# Substitutions in a minibinder against a Paenibacillus epimerase

The target was a nucleoside-diphosphate sugar epimerase from Paenibacillus, or possibly one domain of it.

Target sequence: MEREKDALVRHISRSHLELAKILHYKSEVAAHMAGLIGQIPDKNPAFADNETLLSQSVNVTRNVTSYLSSLADLEEALATNLGLVVKELESGEGDE

Starting binder: MDKKDLKKIIKALEKQKKLIEKALKYNDKQYEEVEKLYKESGKSEEDPDEKDEYKELFKSLKIEKNELVELYEKTDEYLEILKEKLK

Folding the sequences together gives this model.
Amino acid sequence: MEREKDALVRHISRSHLELAKILHYKSEVAAHMAGLIGQIPDKNPAFADNETLLSQSVNVTRNVTSYLSSLADLEEALATNLGLVVKELESGEGDE
Amino acid sequence: MDKKDLKKIIKALEKQKKLIEKALKYNDKQYEEVEKLYKESGKSEEDPDEKDEYKELFKSLKIEKNELVELYEKTDEYLEILKEKLK
Repeated sequence: MEREKDALVRHISRSHLELAKILHYKSEVAAHMAGLIGQIPDKNPAFADNETLLSQSVNVTRNVTSYLSSLADLEEALATNLGLVVKELESGEGDE
Repeated sequence: MDKKDLKKIIKALEKQKKLIEKALKYNDKQYEEVEKLYKESGKSEEDPDEKDEYKELFKSLKIEKNELVELYEKTDEYLEILKEKLK
């Protein structure tokens, strides 16, 4: 039982470290896109490059939104499952 | 500048902020539940041989929370730049 809990804790810990790496990358992408779009003059002197940049930004933003939706669902599921494990332990102690 | 695309990005970024807030909420909830598991384990912070899986999980949740906060701030900065371009 303690080995199984330790393994669960270790698995969740490694998963969150990997998620943190992905989140860092997405923060860098957001900062980069903000910088590129912030440099566009209000009167677009280079139409093709600006239109491509905005179109790519829409696609990147949709991909990040989809990722964050999946991430939020994962975090909710992990919190729920941890709560169930805690509840089982609190109940099981009474069943000596 | 194509304001239609700009509005699409703005709308998506506002949704991203809400999704990040949800992830932060459940990151905090996980931290609370892990604290309960730690107490139920009978392990002690003062015992140097008591490891490491719980300490690593607390640390990983904090690292992820910091990245979520940074992403939220960068997303908000990006959103403000786009709103200026829309004017």

All structures and changes in binding described here were computed rather than measured.

## Contacts around target H16 and the neighboring helix faces

Owing to E56W+E64D, the predicted complex weakened sharply against the reference, the best design so far and at this point the starting binder. In the binder's helix 2, E56 had made a backbone hydrogen bond to target S13, and E64 had hydrogen-bonded to target H16. Aspartate may have been too short to reach H16, but the mutant could not be placed reliably enough to tell, and it was dropped.

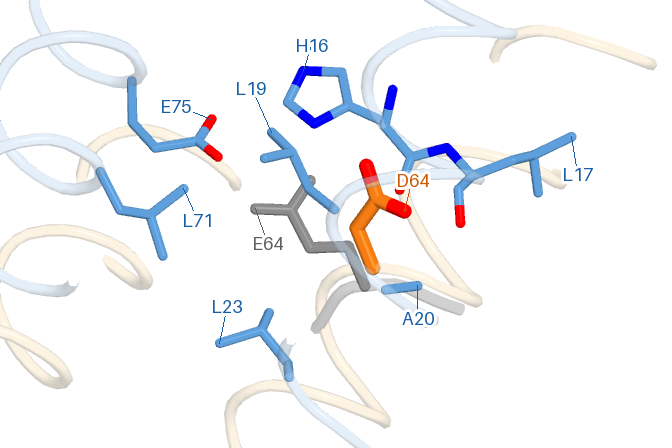
E64D laid onto the reference pose near target H16 and E75, with the old side chain gray, the new one orange and target residues blue. In every panel, a dashed line is a polar contact in that particular model; the text follows the consensus of the predictions, so the two can differ.

The predicted verdict on D2L+L6I+Q30M+E53F was greatly reduced binding. Near the binder's N-terminus, L2 reached target E51 and I6 remained peripheral. In helix 1, M30 kept the packing of Q30 but could not reproduce its hydrogen bonds to target H16 and E75. F53 gave up a salt bridge to target R10. Removing these polar pairings plausibly cost more than the hydrophobic surface returned.

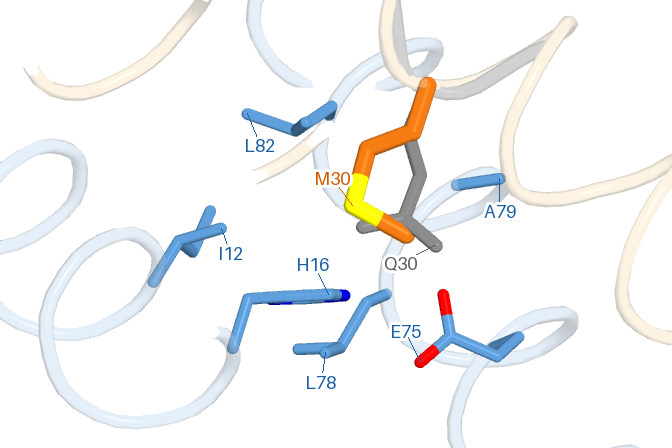
Q30M among target H16, E75, L78, A79 and L82.

For the L19H+L37Y+E67I+L71Q mutant, predicted affinity fell far below the reference. Binder H19 kept the contacts of the leucine, while Y37 met target L89 instead of V86. I67 lost the hydrogen bond to target H24, and Q71 gained one to S27 but left K26 and L68. The binder also shifted on the target, making individual effects hard to separate.

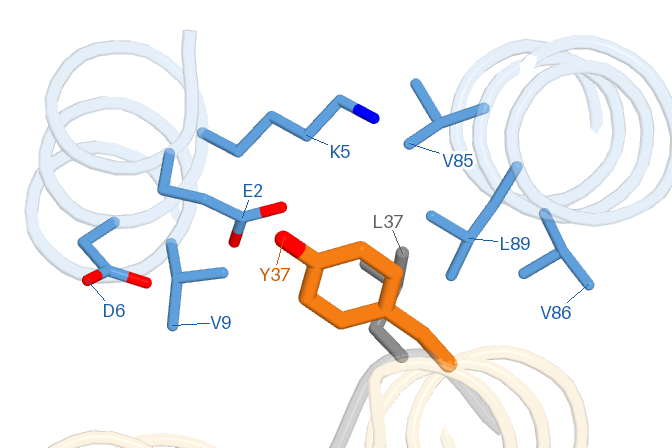
L37Y near target V85, V86 and L89.

## Helix 1 along target T61 to E75

With L13I+A23K, the binder was expected to bind much worse. Binder L13 had rested on target T61, and A23 had only grazed target L71, A72 and E75. A long, charged lysine might fit poorly in that partly hydrophobic space, though no dependable model of the complex emerged to test the idea.

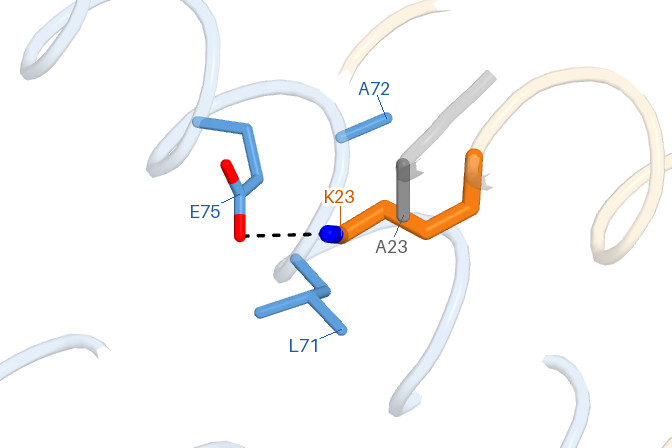
A23K with target L71, A72 and E75.

Owing to A23I+K85N, the modelled complex weakened, and the reference stood. Binder I23 filled out the space against target L68, L71, A72 and E75, although neighboring K22 lost its salt bridge to target D73. At the end of helix 2, K85 had packed on target I37 and G38, hydrogen-bonded to the I40 backbone and paired with D42. The short, neutral asparagine kept almost none of this, a likely source of the loss.

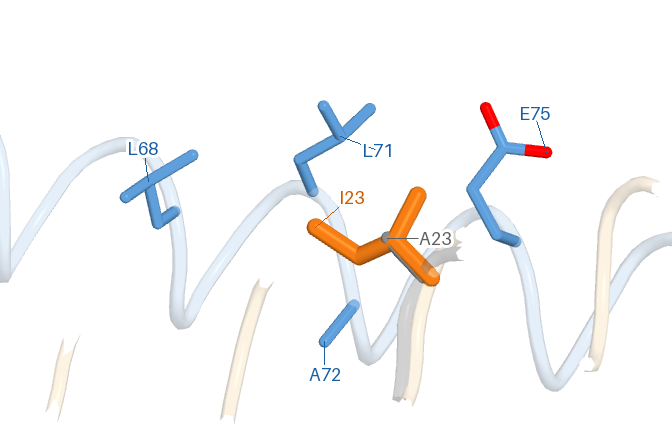
A23I facing target L68, L71, A72 and E75.

The computed verdict on L13F+Q16E was much weaker binding. Binder F13 reached target M33, while binder Y78 lost M33 and I37, which suggested competition between the rings. E16 kept the hydrogen bond to target T65 but lost the one to the T61 backbone. Glutamate lacks the amide donor that a backbone carbonyl needs.

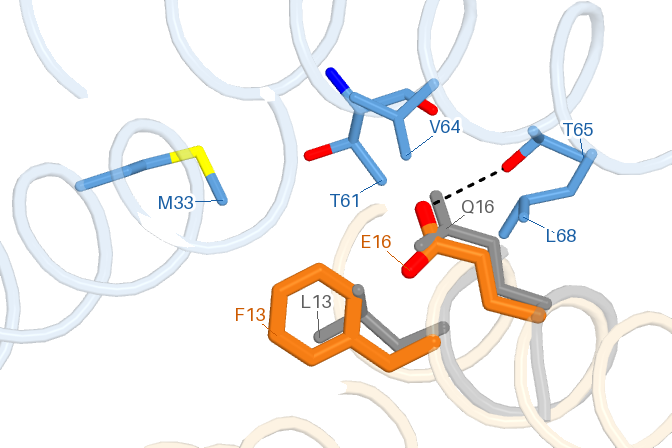
L13F+Q16E beside target M33, T61, V64, T65 and L68.

## Acidic and aromatic side chains on both helices

For the D5S+E33Q+E53M+E67T mutant, predicted affinity fell. Binder S5 largely withdrew from target V58, and Q33 packed as the glutamate had. M53 still covered target D6, V9 and R10 without the R10 salt bridge, and T67 touched target H24 without a hydrogen bond. Similar packing apparently did not replace the polar interactions.

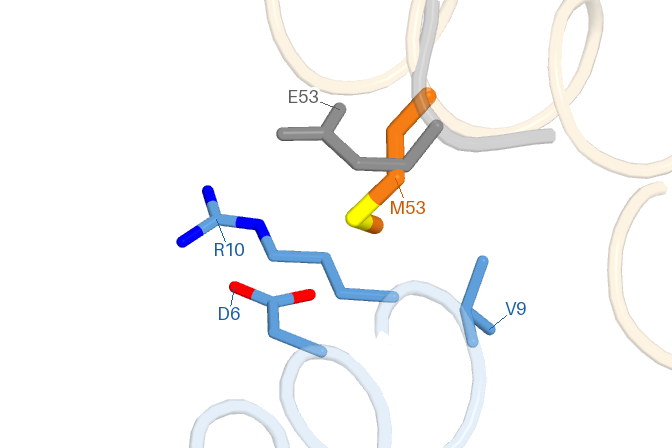
E53M against target D6, V9 and R10.

With Y26Q+E64P, the binder was predicted to bind far worse, and its position on the target became uncertain. Binder Y26 had lain across target E75, E76 and A79. Proline at 64 could not make the glutamate's hydrogen bond to target H16 and might also have kinked helix 2.

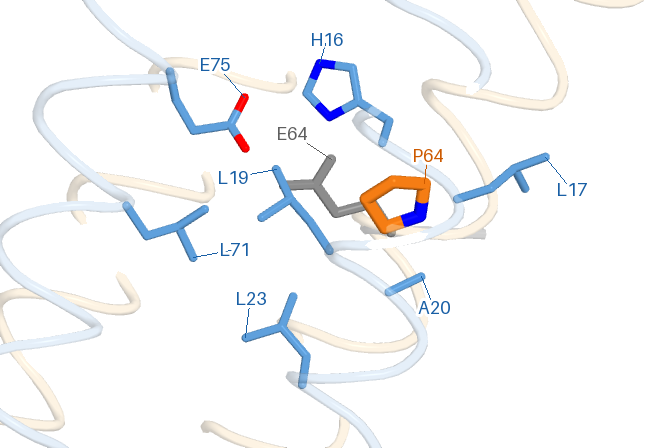
E64P laid onto the reference pose near target H16, L23 and E75.

After Y26G+Y78F, the modelled complex held about as well as before, so neither substitution was kept. Glycine removed nearly all contact at binder position 26, and F78 stayed on target A34 and I37 but left M33. Binder A23 gained contact with target A72, and K74 paired with target E28. Either these gains compensated or the Y26 ring had contributed little.

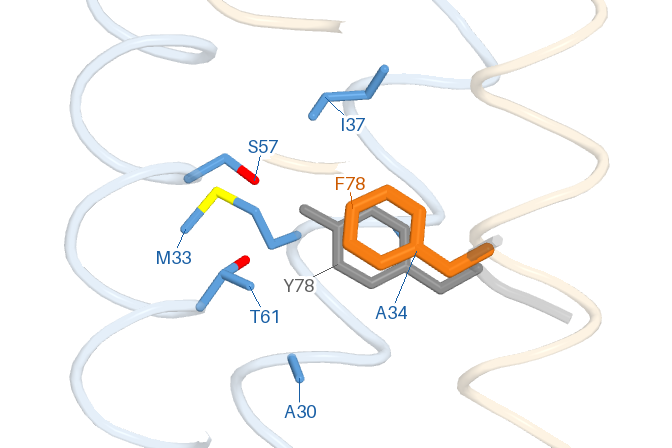
Y78F near target A30, M33, A34 and I37.

## The surface from target V58 to L68 and the middle of helix 2

The predicted verdict on I9L+K15L+K22R+E67V was reduced binding. Binder L9 and R22 preserved their predecessors' contacts. L15, however, left target T65, V67 lost the hydrogen bond to target H24, and binder Q16 lost its bond to the T61 backbone. A little new packing nearby evidently fell short of covering those losses.

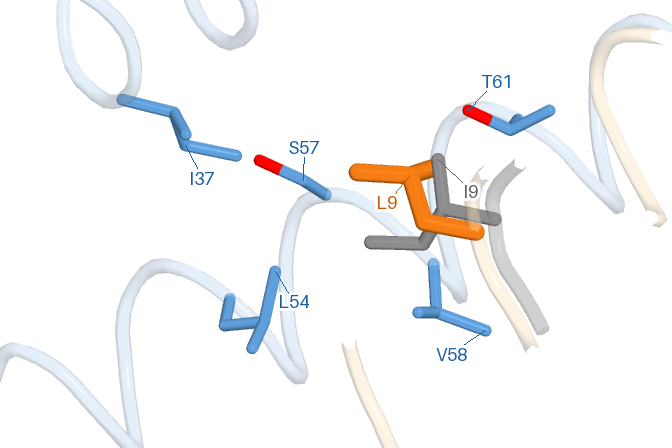
I9L beside target S57, V58 and T61.

For the D2T+S60A+E64W+K74I mutant, computed affinity dropped steeply. Binder T2 made no lasting contact, A60 packed like the serine, and I74 spread over target S27, A30 and A31. W64 touched a broad patch and hydrogen-bonded to target E75, but both position 64 and binder Q30 lost their hydrogen bonds to target H16. The bulky ring may have disturbed this polar cluster despite its extra contacts.

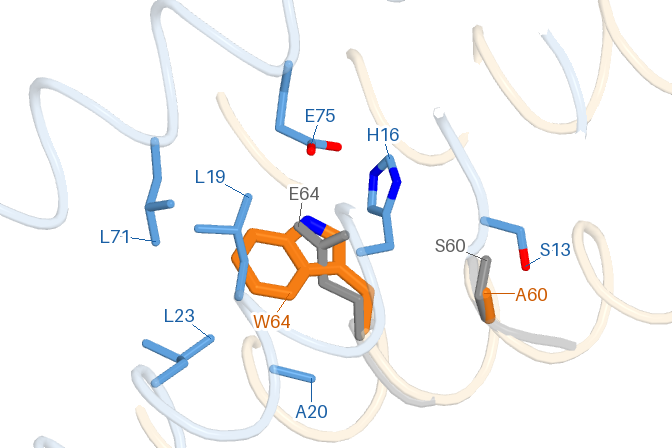
S60A+E64W among target S13, H16, L19, A20, L23, L71 and E75.

With D5L+I20R, the binder was expected to bind worse. Binder L5 added target L54 to the existing V58 contact. R20 still lay against target L68 but found no charged partner there. Placing a guanidinium group in a hydrophobic site was the likelier cost, although the contacts showed no direct loss.

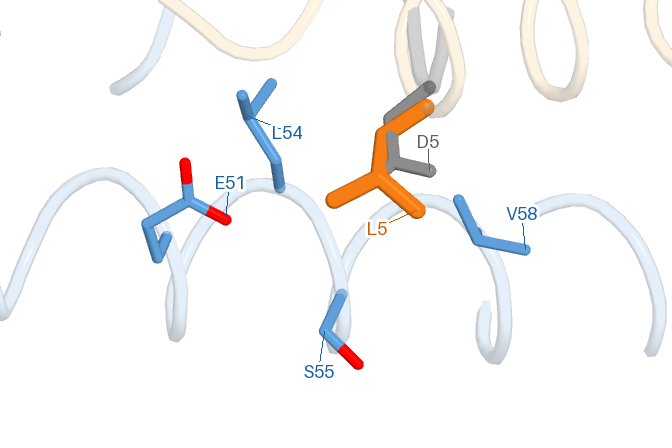
D5L near target L54 and V58.

Under I9H+K29L+Y54F+E67D, the predicted complex stayed about as stable as the reference, which was retained. Binder H9 added a hydrogen bond to target T61, while L29 and F54 kept their contacts with target A79 and V9, respectively. D67 no longer reached target H24. The gain and loss may have balanced, or both may have been minor.

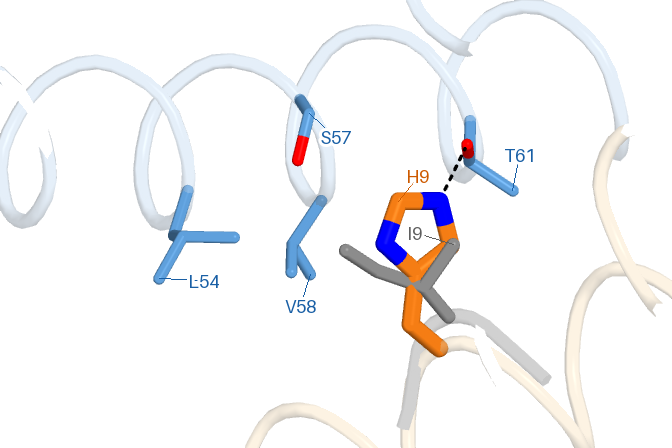
I9H beside target S57, V58 and T61.

The modelled verdict on I20F+E70L was weaker binding. Binder F20 touched only target L68, as the isoleucine had, and binder L71 lost its own contact with that residue. L70 made no stable contact. Position 20 had now fared poorly in two mutants with larger side chains, which suggested limited room.

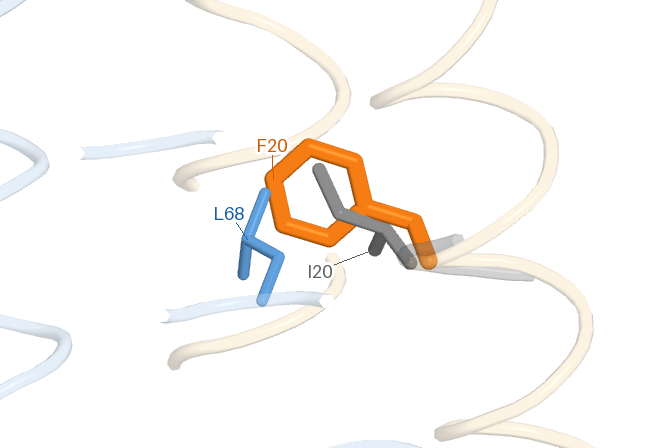
I20F against target L68.

## Helix 1 and the two ends of the binder

For the D2N+A23I mutant, predicted affinity rose, and it became the new reference. Binder N2 only brushed target E51 and L54, but it removed a negative charge near that glutamate. I23 again packed against target L68, L71, A72 and E75, while binder K22 lost its salt bridges to target D73 and E76. Filling this space probably helped, which would point to K85N as the earlier liability, but A23I was never tested alone.

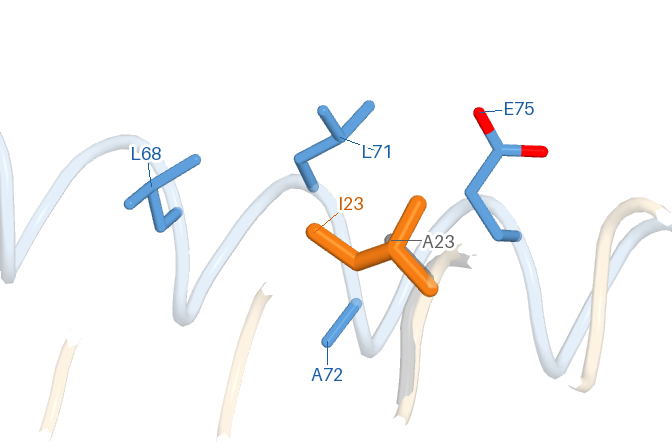
A23I among target L68, L71, A72 and E75.

With L19N+K83E, the binder was predicted to bind worse than this new reference. Binder position 83 stayed clear of the target. N19 kept touching target L68 and S69 and hydrogen-bonded to the T65 backbone, but binder Q16 lost both its hydrogen bonds and its packing on target V64. The new bond seemed a poor trade for that network and the leucine's hydrophobic surface.

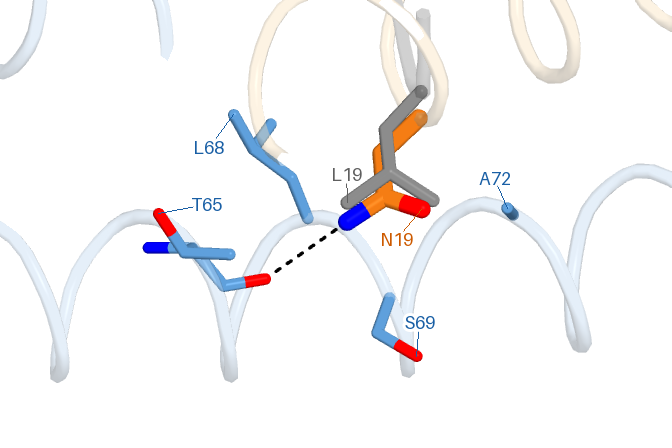
L19N near target T65, L68 and S69.

## Helix 2 from target R10 to I37

Owing to E53L+E64R, the computed complex weakened greatly. Binder R64 looked favorable, keeping a hydrogen bond to target H16 and replacing a like-charge approach to target E75 with a salt bridge. L53, however, lost the salt bridge to target R10, and binder K43 and E56 lost their links to target D6 and S13. That end of the interface may have loosened, though the contacts did not clearly explain so large a drop.

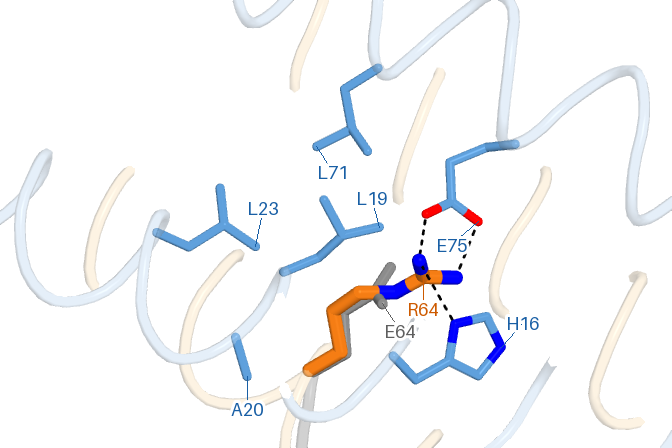
E64R among target H16, L23 and E75.

The predicted verdict on A12N+E70I+T75L+Y78F was improved binding, and all four substitutions were kept. In helix 1, A12 had scarcely met the target, whereas N12 hydrogen-bonded to target T61 and, through its backbone, to T65. Binder I70 and L75 only skimmed target S27 and A30, respectively. F78 retained the tyrosine's packing on target A30, M33, A34 and I37. N12 offered the most visible explanation, but its effect was not isolated.

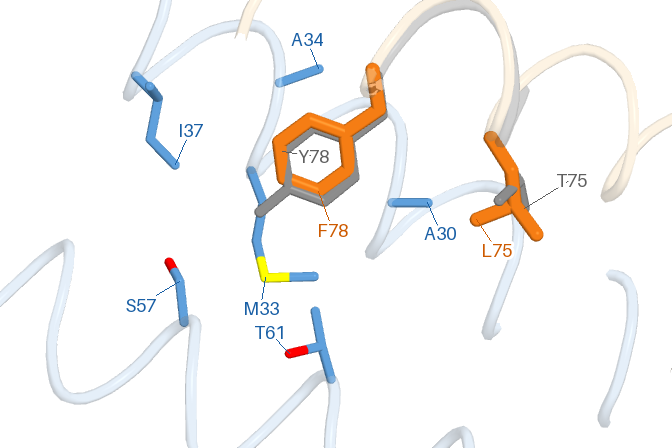
T75L+Y78F near target A30, M33, A34 and I37.

## The resulting interface

The best design was D2N+A12N+A23I+E70I+T75L+Y78F, predicted to bind better than the starting binder, with a confidently modelled interface.

Final binder: MNKKDLKKIIKNLEKQKKLIEKILKYNDKQYEEVEKLYKESGKSEEDPDEKDEYKELFKSLKIEKNELVILYEKLDEFLEILKEKLK

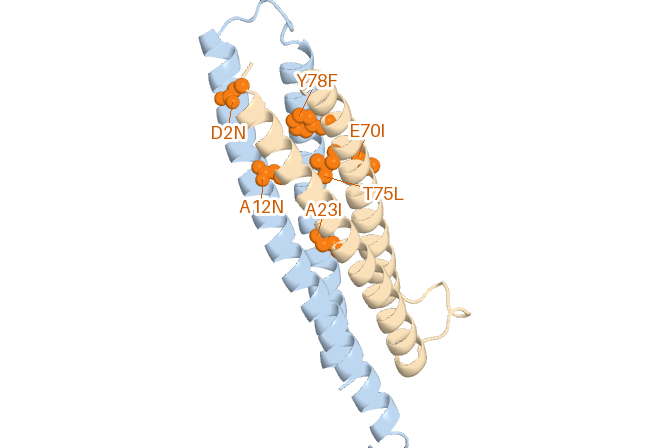
The whole final complex, with the target pale blue, the binder pale orange and side chains that differ from the start as orange spheres.

Every mutant combined substitutions, so preferences at single positions remained inferences. Along binder helix 1, the predictions favored aliphatic side chains at L19, I20 and I23 around target L68, with L13 on target T61. They favored neutral amides at N12 and Q16 for target T61 and T65, and at Q30 for target H16 and E75.

On helix 2, they favored an aromatic ring at binder position 78 over target A30 to I37, and charges at either end: binder E53 for target R10 and binder K85 for target D42. Every mutant that replaced binder E64, beside target H16, was predicted to be far worse, even though that glutamate only packed against the histidine in the final model. Binder Y26 and the K22 salt bridges appeared more dispensable.

The predictions argued against bulkier side chains at binder positions 13, 20 and 64, proline within a helix, and hydrophobic replacements for Q30 or E53. They favored filling small gaps while leaving the surrounding polar pairings in place.